Reshaping a nanobody against a Methylobacterium DUF4102 protein

Our target was a DUF4102 domain-containing protein from Methylobacterium, or possibly one domain of it.

Target sequence: MSLLNPTAALARAVAGVAAQGFVVVARNTRGDSVYLKPDGCTYALRISNHARTPKQRKNHPDAITSLVIRASTGPAQVDALVETALRNFAGERRKREGDRGGKNDEPAVP

The site lay mainly along two helical stretches, and the binder was a nanobody of 114 residues.

Starting sequence: QVQLVESGGGLVQAEGSLRLSCLVSGDVAGLFKMGWYRQAPGKQREFVARIGLFGDTEYADSVRGRFTISKDNSKKTLYLQMGSLQPEDTAVYYCRLLFGREYWGQGTQVTVSS

Folding the sequences together gives this model.
Amino acid sequence: MSLLNPTAALARAVAGVAAQGFVVVARNTRGDSVYLKPDGCTYALRISNHARTPKQRKNHPDAITSLVIRASTGPAQVDALVETALRNFAGERRKREGDRGGKNDEPAVP
Amino acid sequence: QVQLVESGGGLVQAEGSLRLSCLVSGDVAGLFKMGWYRQAPGKQREFVARIGLFGDTEYADSVRGRFTISKDNSKKTLYLQMGSLQPEDTAVYYCRLLFGREYWGQGTQVTVSS
Repeated sequence: MSLLNPTAALARAVAGVAAQGFVVVARNTRGDSVYLKPDGCTYALRISNHARTPKQRKNHPDAITSLVIRASTGPAQVDALVETALRNFAGERRKREGDRGGKNDEPAVP
Repeated sequence: QVQLVESGGGLVQAEGSLRLSCLVSGDVAGLFKMGWYRQAPGKQREFVARIGLFGDTEYADSVRGRFTISKDNSKKTLYLQMGSLQPEDTAVYYCRLLFGREYWGQGTQVTVSS
């Protein structure tokens, strides 16, 4: 089983997330940090070859989870990482939408 | 938690068609590593069709060309369109999801009369 170099592993991960209906909404100039959103969602999933910096957090505050692939990685392992990233994103999205939905949908009435 | 609910089974004449649905409840962020399995009385559960992370599909030889697996991410539903049904397709059809762990639905009965 051949390993994918980090660039190829990133590309595979991006394709896997996009196949779930996510769209790429941003990427850095080098193309090694990619931000994707599901349809109709204000939150992004970050996929990158490197750890997120404070500047990147400031520039992309809507990215609520991140998948980082630094090393050469087999295709099956990339797919497993994507599955985990999607699960983490779903959980984090639900937490944030539940908090906002509960406060935003009901008027404050004693 | 994640739950799977199959529907769309029933009685149909040979050469007929049915569409099975599998509604996924819970937050899974996508419909992948899902598939359909079936079990006829007295037989082992067997693979029918699956859909992968990239939307790629795979079918058992016995159903290739007659059955089509598909999904609708917005409705959180996996489908199995079954055409050219034969009596040997009679079984309980189960939806399966692998998302951290394995999940199964309760099954929906498909009966094909000659």

Every structure and binding effect here was calculated, and none was measured. Numbering runs sequentially along each chain, without an antibody scheme.

On the target, one stretch ran from R12 to Q20 and led into a short loop, and the other ran from D79 to R94. The nanobody approached with all three binding loops, CDR1, CDR2 and CDR3, while its framework residues K71 and N73 hydrogen-bonded around target Q20. All changes were in the nanobody, and each variant was built on the best design so far, which we will call the reference.

Variant 1. With G30T, predicted engagement with the target faded sharply. In CDR1, G30 had only grazed target Q20, and with threonine there the complex could not be modelled reliably. The spot may have lacked room for a side chain, or the loop may have needed a backbone shape that glycine allows.

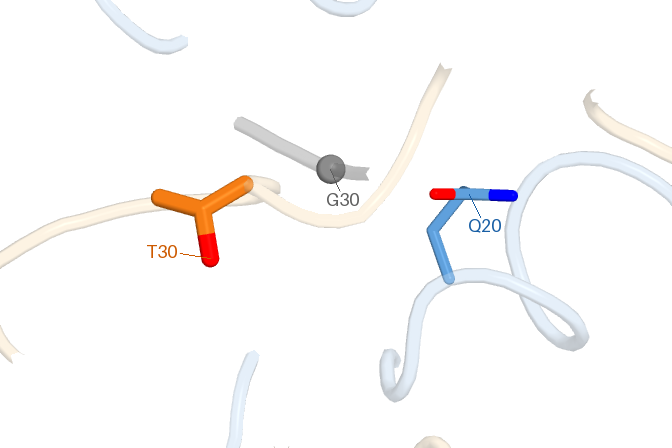
G30T beside target Q20, with the old side chain in gray, the new one in orange and target residues in blue. Throughout, dashed lines are the polar contacts of just the one model drawn; only those that persist from model to model count as bonds in the text.

Variant 2. Compared with the reference, the binder carrying V28M+F32V+L53D showed a large loss of predicted affinity. V28 had been peripheral, but F32 in CDR1 had rested on target Q20, E83 and L86, and L53 in CDR2 on target G16, D79 and V82. No dependable binding arrangement emerged. Shrinking the ring and putting an acid near target D79 were both plausible causes.

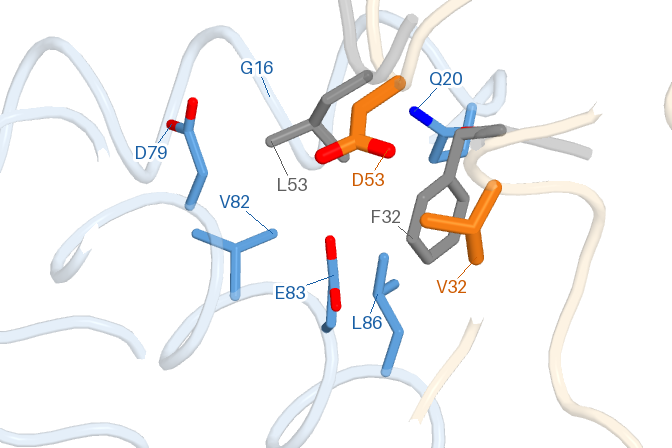
L53D and F32V laid onto the earlier pose, with target G16, Q20, D79, V82, E83 and L86.

Variant 3. Applied to this binder, K33R+M34A was predicted to be highly detrimental. K33 in CDR1 had formed a salt bridge with target E83, while M34 had made no lasting contact. The variant's placement was uncertain. Arginine kept the charge, and residue 34 usually points into a nanobody's core, so alanine may have undermined the loop, although neither change was tested alone.

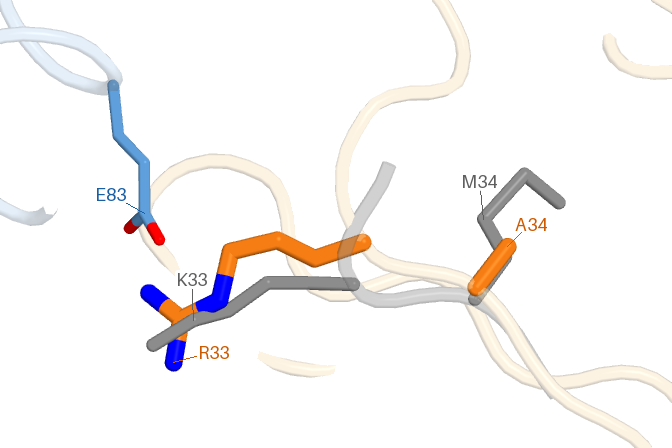
K33R and M34A laid onto the earlier pose, with target E83.

Variant 4. L53G+F99H was likely much worse for binding than the reference. Glycine removed the leucine side chain that had lain against target G16, D79 and V82, and histidine replaced the CDR3 phenylalanine lying on target R87. Both gave up nonpolar surface, which may explain why no convincing complex appeared.

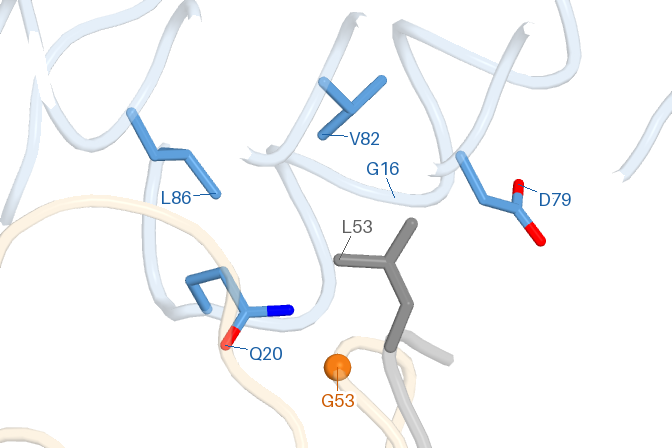
L53G laid onto the earlier pose, with target G16, Q20, D79, V82 and L86.

Variant 5. The L31S+K33G+L53Y variant's hold on the target likely weakened, and its position was unresolved. L31 had bonded to target Q20 through its backbone, which serine could in principle still do. Glycine, however, could not pair with target E83, and tyrosine may have been too bulky for the leucine's place between the helices.

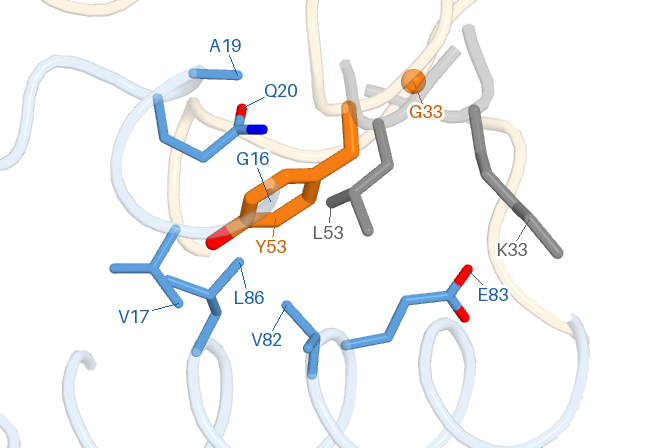
L53Y and K33G laid onto the earlier pose, with nearby target residues including G16, Q20, V82 and E83.

Variant 6. Against the reference, V28P+G100R brought a steep drop in predicted affinity, with no trustworthy pose. V28 had only brushed target A90, and G100 in CDR3 target R87, so lost contacts explained little. Proline may have distorted CDR1, or the new arginine may have been repelled by target R87.

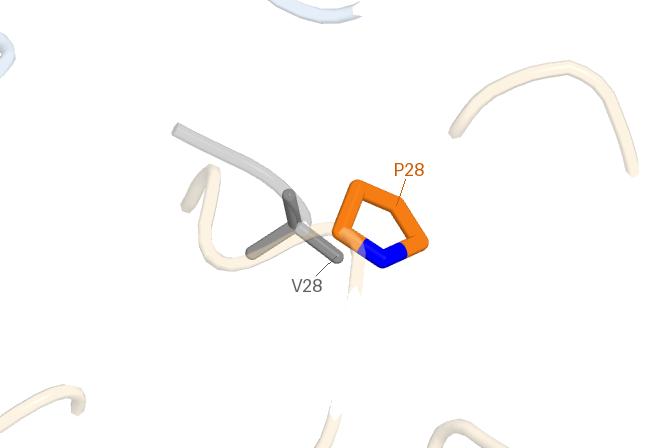
V28P, with no target residue close enough to be drawn.

Variant 7. On its own, L53N was predicted to be very harmful to binding. Besides its side-chain packing, L53 had made a backbone hydrogen bond to target Q20. Asparagine kept that backbone and a similar size, yet the binder found no clear seat. This suggested that the patch around target G16 and V82 wanted a nonpolar partner. The starting design remained the reference.

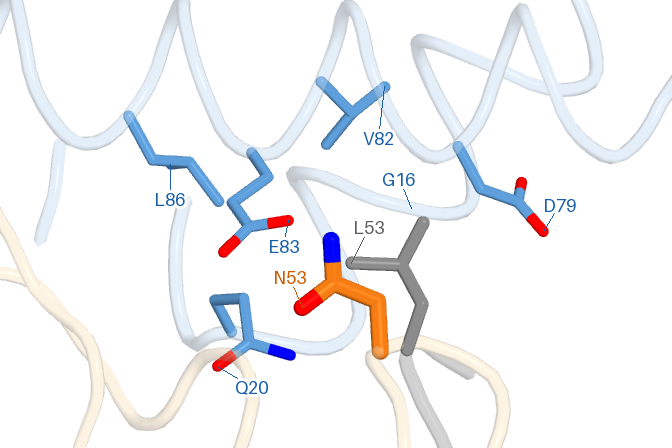
L53N with target G16, Q20, D79, V82, E83 and L86.

Variant 8. A29V+F54L+F99W was likely far better for binding than the reference. In CDR1, A29 had touched only target L86, whereas valine also reached F22, F89 and A90. In CDR3, tryptophan kept target R87 and added L86 and A90. In CDR2, the leucine at 54 retained target A15 but let go of R12 and G16. Elsewhere, binder D27 gained a salt bridge with target R93, and binder N73 met target G21. Fuller coverage of the hydrophobic patch around target L86 probably helped, though the credit could not be divided. This became the reference.

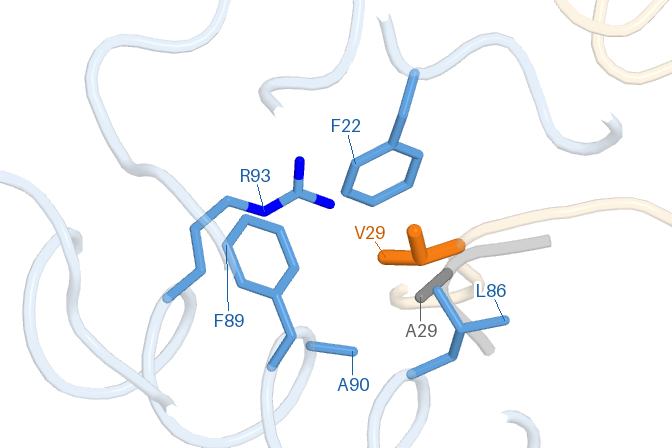
A29V with target F22, L86, F89, A90 and R93.

Variant 9. With K33R+L54F+W99F, expected engagement fell away steeply. This restored both original phenylalanines, kept V29 and altered the partner of target E83. No reliable complex was obtained. Losing tryptophan's reach to target L86 and A90 may have mattered, but V29 evidently could not sustain this combination.

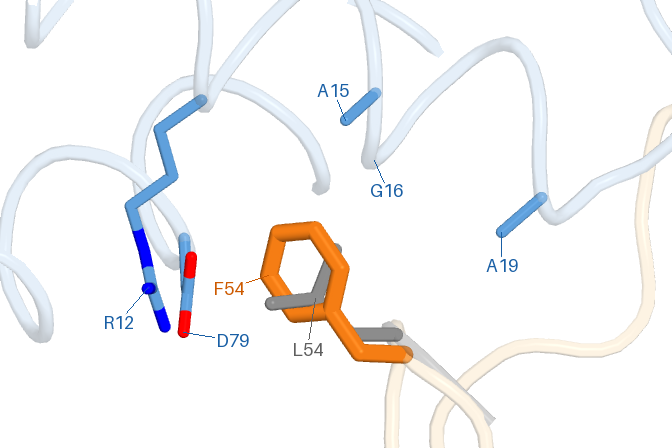
L54F with target R12, A15, G16, A19 and D79.

Variant 10. Compared with the reference, the binder carrying L98D gained predicted affinity. Neither leucine nor aspartate at this CDR3 position touched the target consistently, so contacts did not explain the gain. An effect on the loop holding W99, or on overall charge, was conceivable. The change was carried forward.

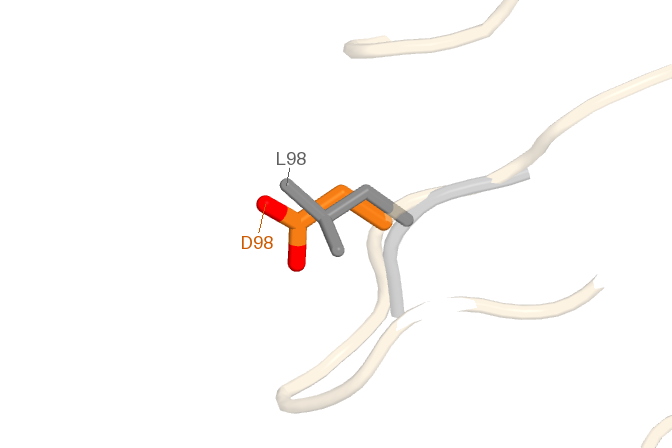
L98D, with no target residue near enough to be drawn.

Variant 11. Applied to this reference, V29I+G30D+G100A was predicted to damage binding severely, and the pose became doubtful. Isoleucine enlarged the side chain nestled among target F22, L86, F89 and A90, while the other changes filled glycine positions beside target Q20 and R87. Given the G30T result, aspartate at 30 was a reasonable suspect, so this said little about isoleucine itself.

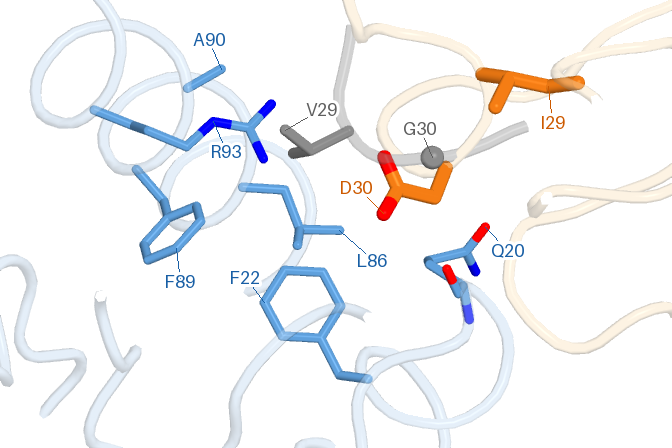
V29I and G30D laid onto the earlier pose, with target Q20, F22, L86, F89, A90 and R93.

Variant 12. W99R was likely detrimental to binding relative to the reference. Tryptophan had spread across target L86, R87 and A90, but arginine merely skimmed target E83. CDR1 loosened as well: D27 lost target A90 and R93, and V29 lost target F89. The broad ring apparently helped seat both loops, a job poorly suited to a flexible positive chain near target R87.

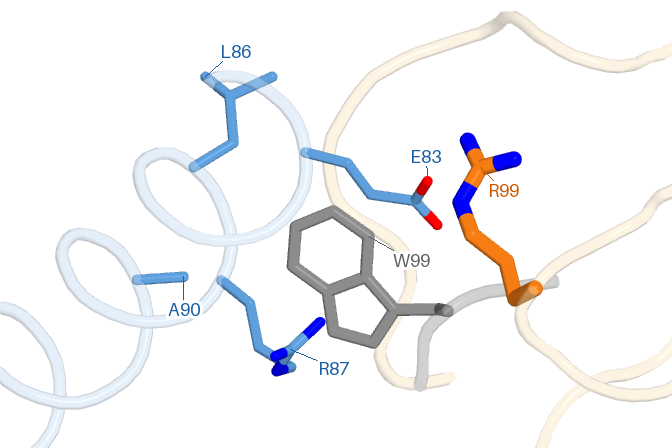
W99R with target E83, L86, R87 and A90.

Variant 13. The D27Y+F32N+G100V variant's engagement likely declined greatly, and its placement could not be trusted. In the current reference, D27 in CDR1 formed salt bridges with target R93 and R94, which tyrosine could not replace. Asparagine removed the ring over target Q20, E83 and L86, and valine added bulk near target R87. Any of these could have contributed.

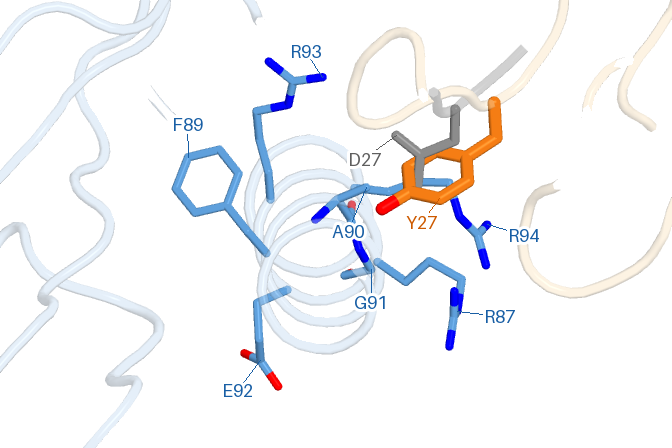
D27Y laid onto the earlier pose, with nearby target residues including A90, R93 and R94.

Variant 14. Relative to the reference, V29T lowered predicted affinity. Threonine has nearly valine's shape, with a hydroxyl replacing a methyl. It kept target F89 and A90 and hydrogen-bonded to the backbone of target L86, but lost the packing against F22 and L86. Binder D27 also lost its bridge to target R93, and W99 its contact with target A90. The new bond apparently did not repay the lost hydrophobic fit.

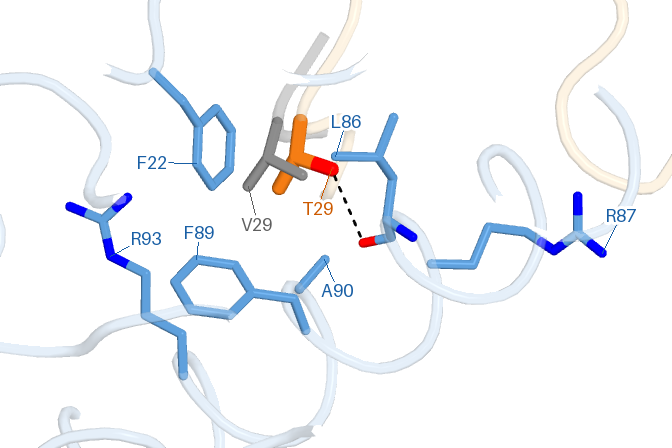
V29T with target F22, L86, R87, F89, A90 and R93.

Variant 15. For this binder, G30E was predicted to be strongly unfavorable. A long acidic side chain replaced the glycine at the edge of target Q20, and no credible complex resulted. Since neutral threonine had fared similarly, limited space or backbone strain seemed a better explanation than charge alone.

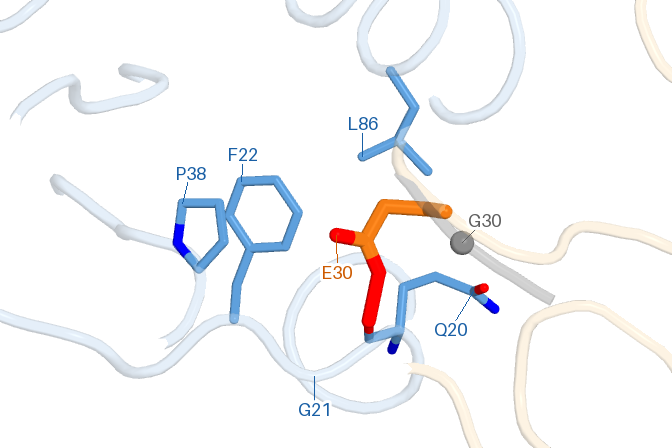
G30E with target Q20, G21, F22, P38 and L86.

Variant 16. V29N+W99D+G100D was likely far less favorable for binding than the reference, and gave no settled arrangement. Both nonpolar side chains covering target L86 and A90 became polar. The new aspartates might have attracted target R87, but any such benefit seemingly fell short of the packing given up.

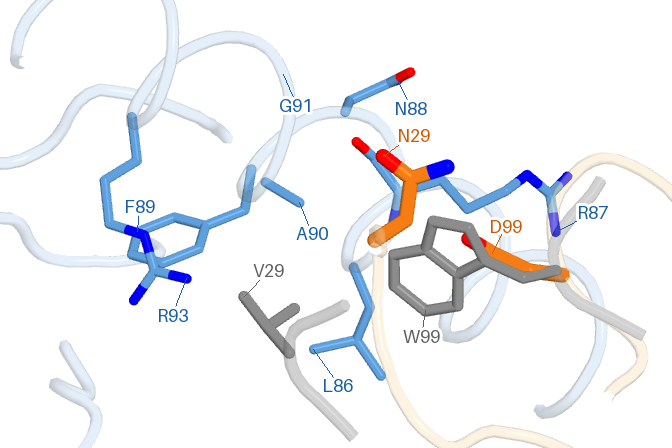
V29N and W99D laid onto the earlier pose, with nearby target residues including L86, R87, F89 and A90.

Variant 17. With D27Y+G30L, modelled engagement weakened drastically, and the binder shifted. Tyrosine leaned on target R94 without aspartate's salt bridges. L30 now lay against target F22 and L86, while V29 lost both of them and F89. New contacts from binder F32 and L53 to target Q20 did not compensate. Leucine seemed to displace its neighbor, consistent with there being little room at 30, although D27Y shared the suspicion.

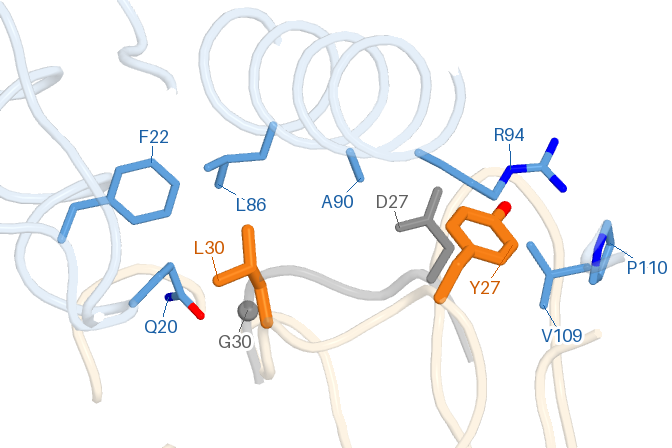
D27Y and G30L with nearby target residues including Q20, F22, L86, A90 and R94.

Variant 18. Beside the reference, the binder carrying D27N+L53M+L54I showed a major loss of predicted affinity. These looked like mild changes, yet the complex was poorly defined. Asparagine removed the charge facing target R93 and R94, while methionine and isoleucine reshaped the CDR2 surface over target A15, G16 and V82. Charge, shape or both may have been responsible.

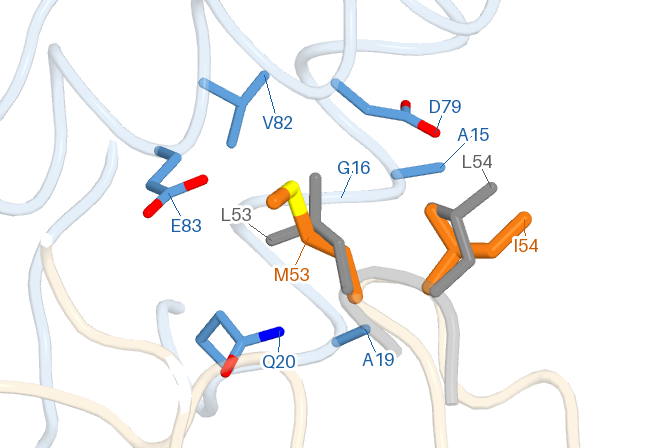
L53M and L54I with target A15, G16, A19, Q20, D79, V82 and E83.

Variant 19. Applied to the reference, K33R+L54H was predicted to benefit binding. Arginine preserved the salt bridge with target E83. Leucine at 54 had touched only target A15, whereas histidine also lay against R12 and hydrogen-bonded to D79, and binder L53 gained contact with target E83. A polar ring plausibly suited this charged edge, though neither change was isolated. K33R had also appeared in variants 3 and 9, so its setting apparently mattered. Both changes were kept.

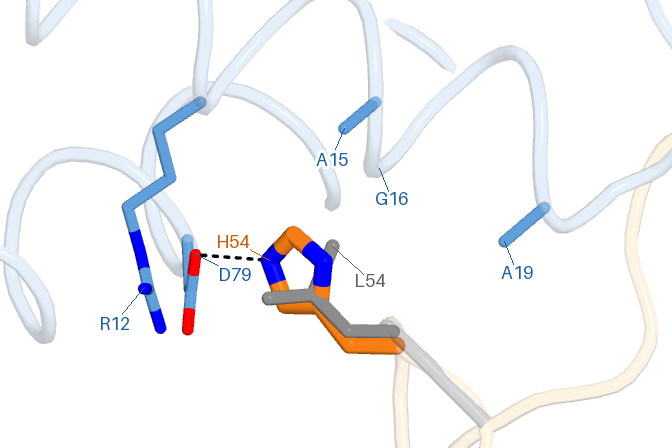
L54H with target R12, A15, G16, A19 and D79.

That variant was the best overall. It differed from the start by A29V+K33R+F54H+L98D+F99W, was predicted to bind far better, and had a confidently modelled interface.

Final sequence: QVQLVESGGGLVQAEGSLRLSCLVSGDVVGLFRMGWYRQAPGKQREFVARIGLHGDTEYADSVRGRFTISKDNSKKTLYLQMGSLQPEDTAVYYCRLDWGREYWGQGTQVTVSS

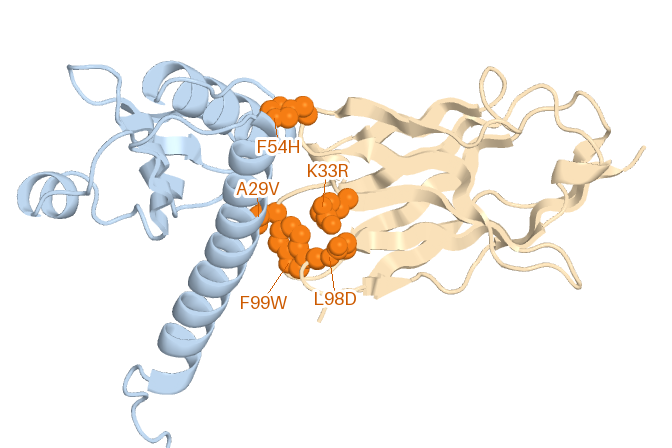
The whole final complex, with the target in pale blue, the binder in pale orange and side chains that differ from the start as orange spheres.

So what did this target want? The predictions favored nonpolar side chains at the heart of the interface: valine at binder position 29 against target F22, L86, F89 and A90, tryptophan at 99 across target L86, R87 and A90, and leucine at 53 by target G16 and V82. The best design also kept F32 over target L86, and hydrogen bonds around target A19 and Q20 from binder K71, N73 and the backbones of L31 and L53.

Around that center, the predictions favored complementary polar groups, on evidence from combined changes: an acid at binder position 27 for target R93, a base at 33 for target E83, and histidine at 54 for target D79. Aspartate at 98 helped without a steady contact. They argued against polar replacements at 29, 53 and 99, and against every side chain tried in place of G30. Variants replacing G100 or shrinking F32 also fared poorly, but those changes never came alone, so they remained weaker warnings.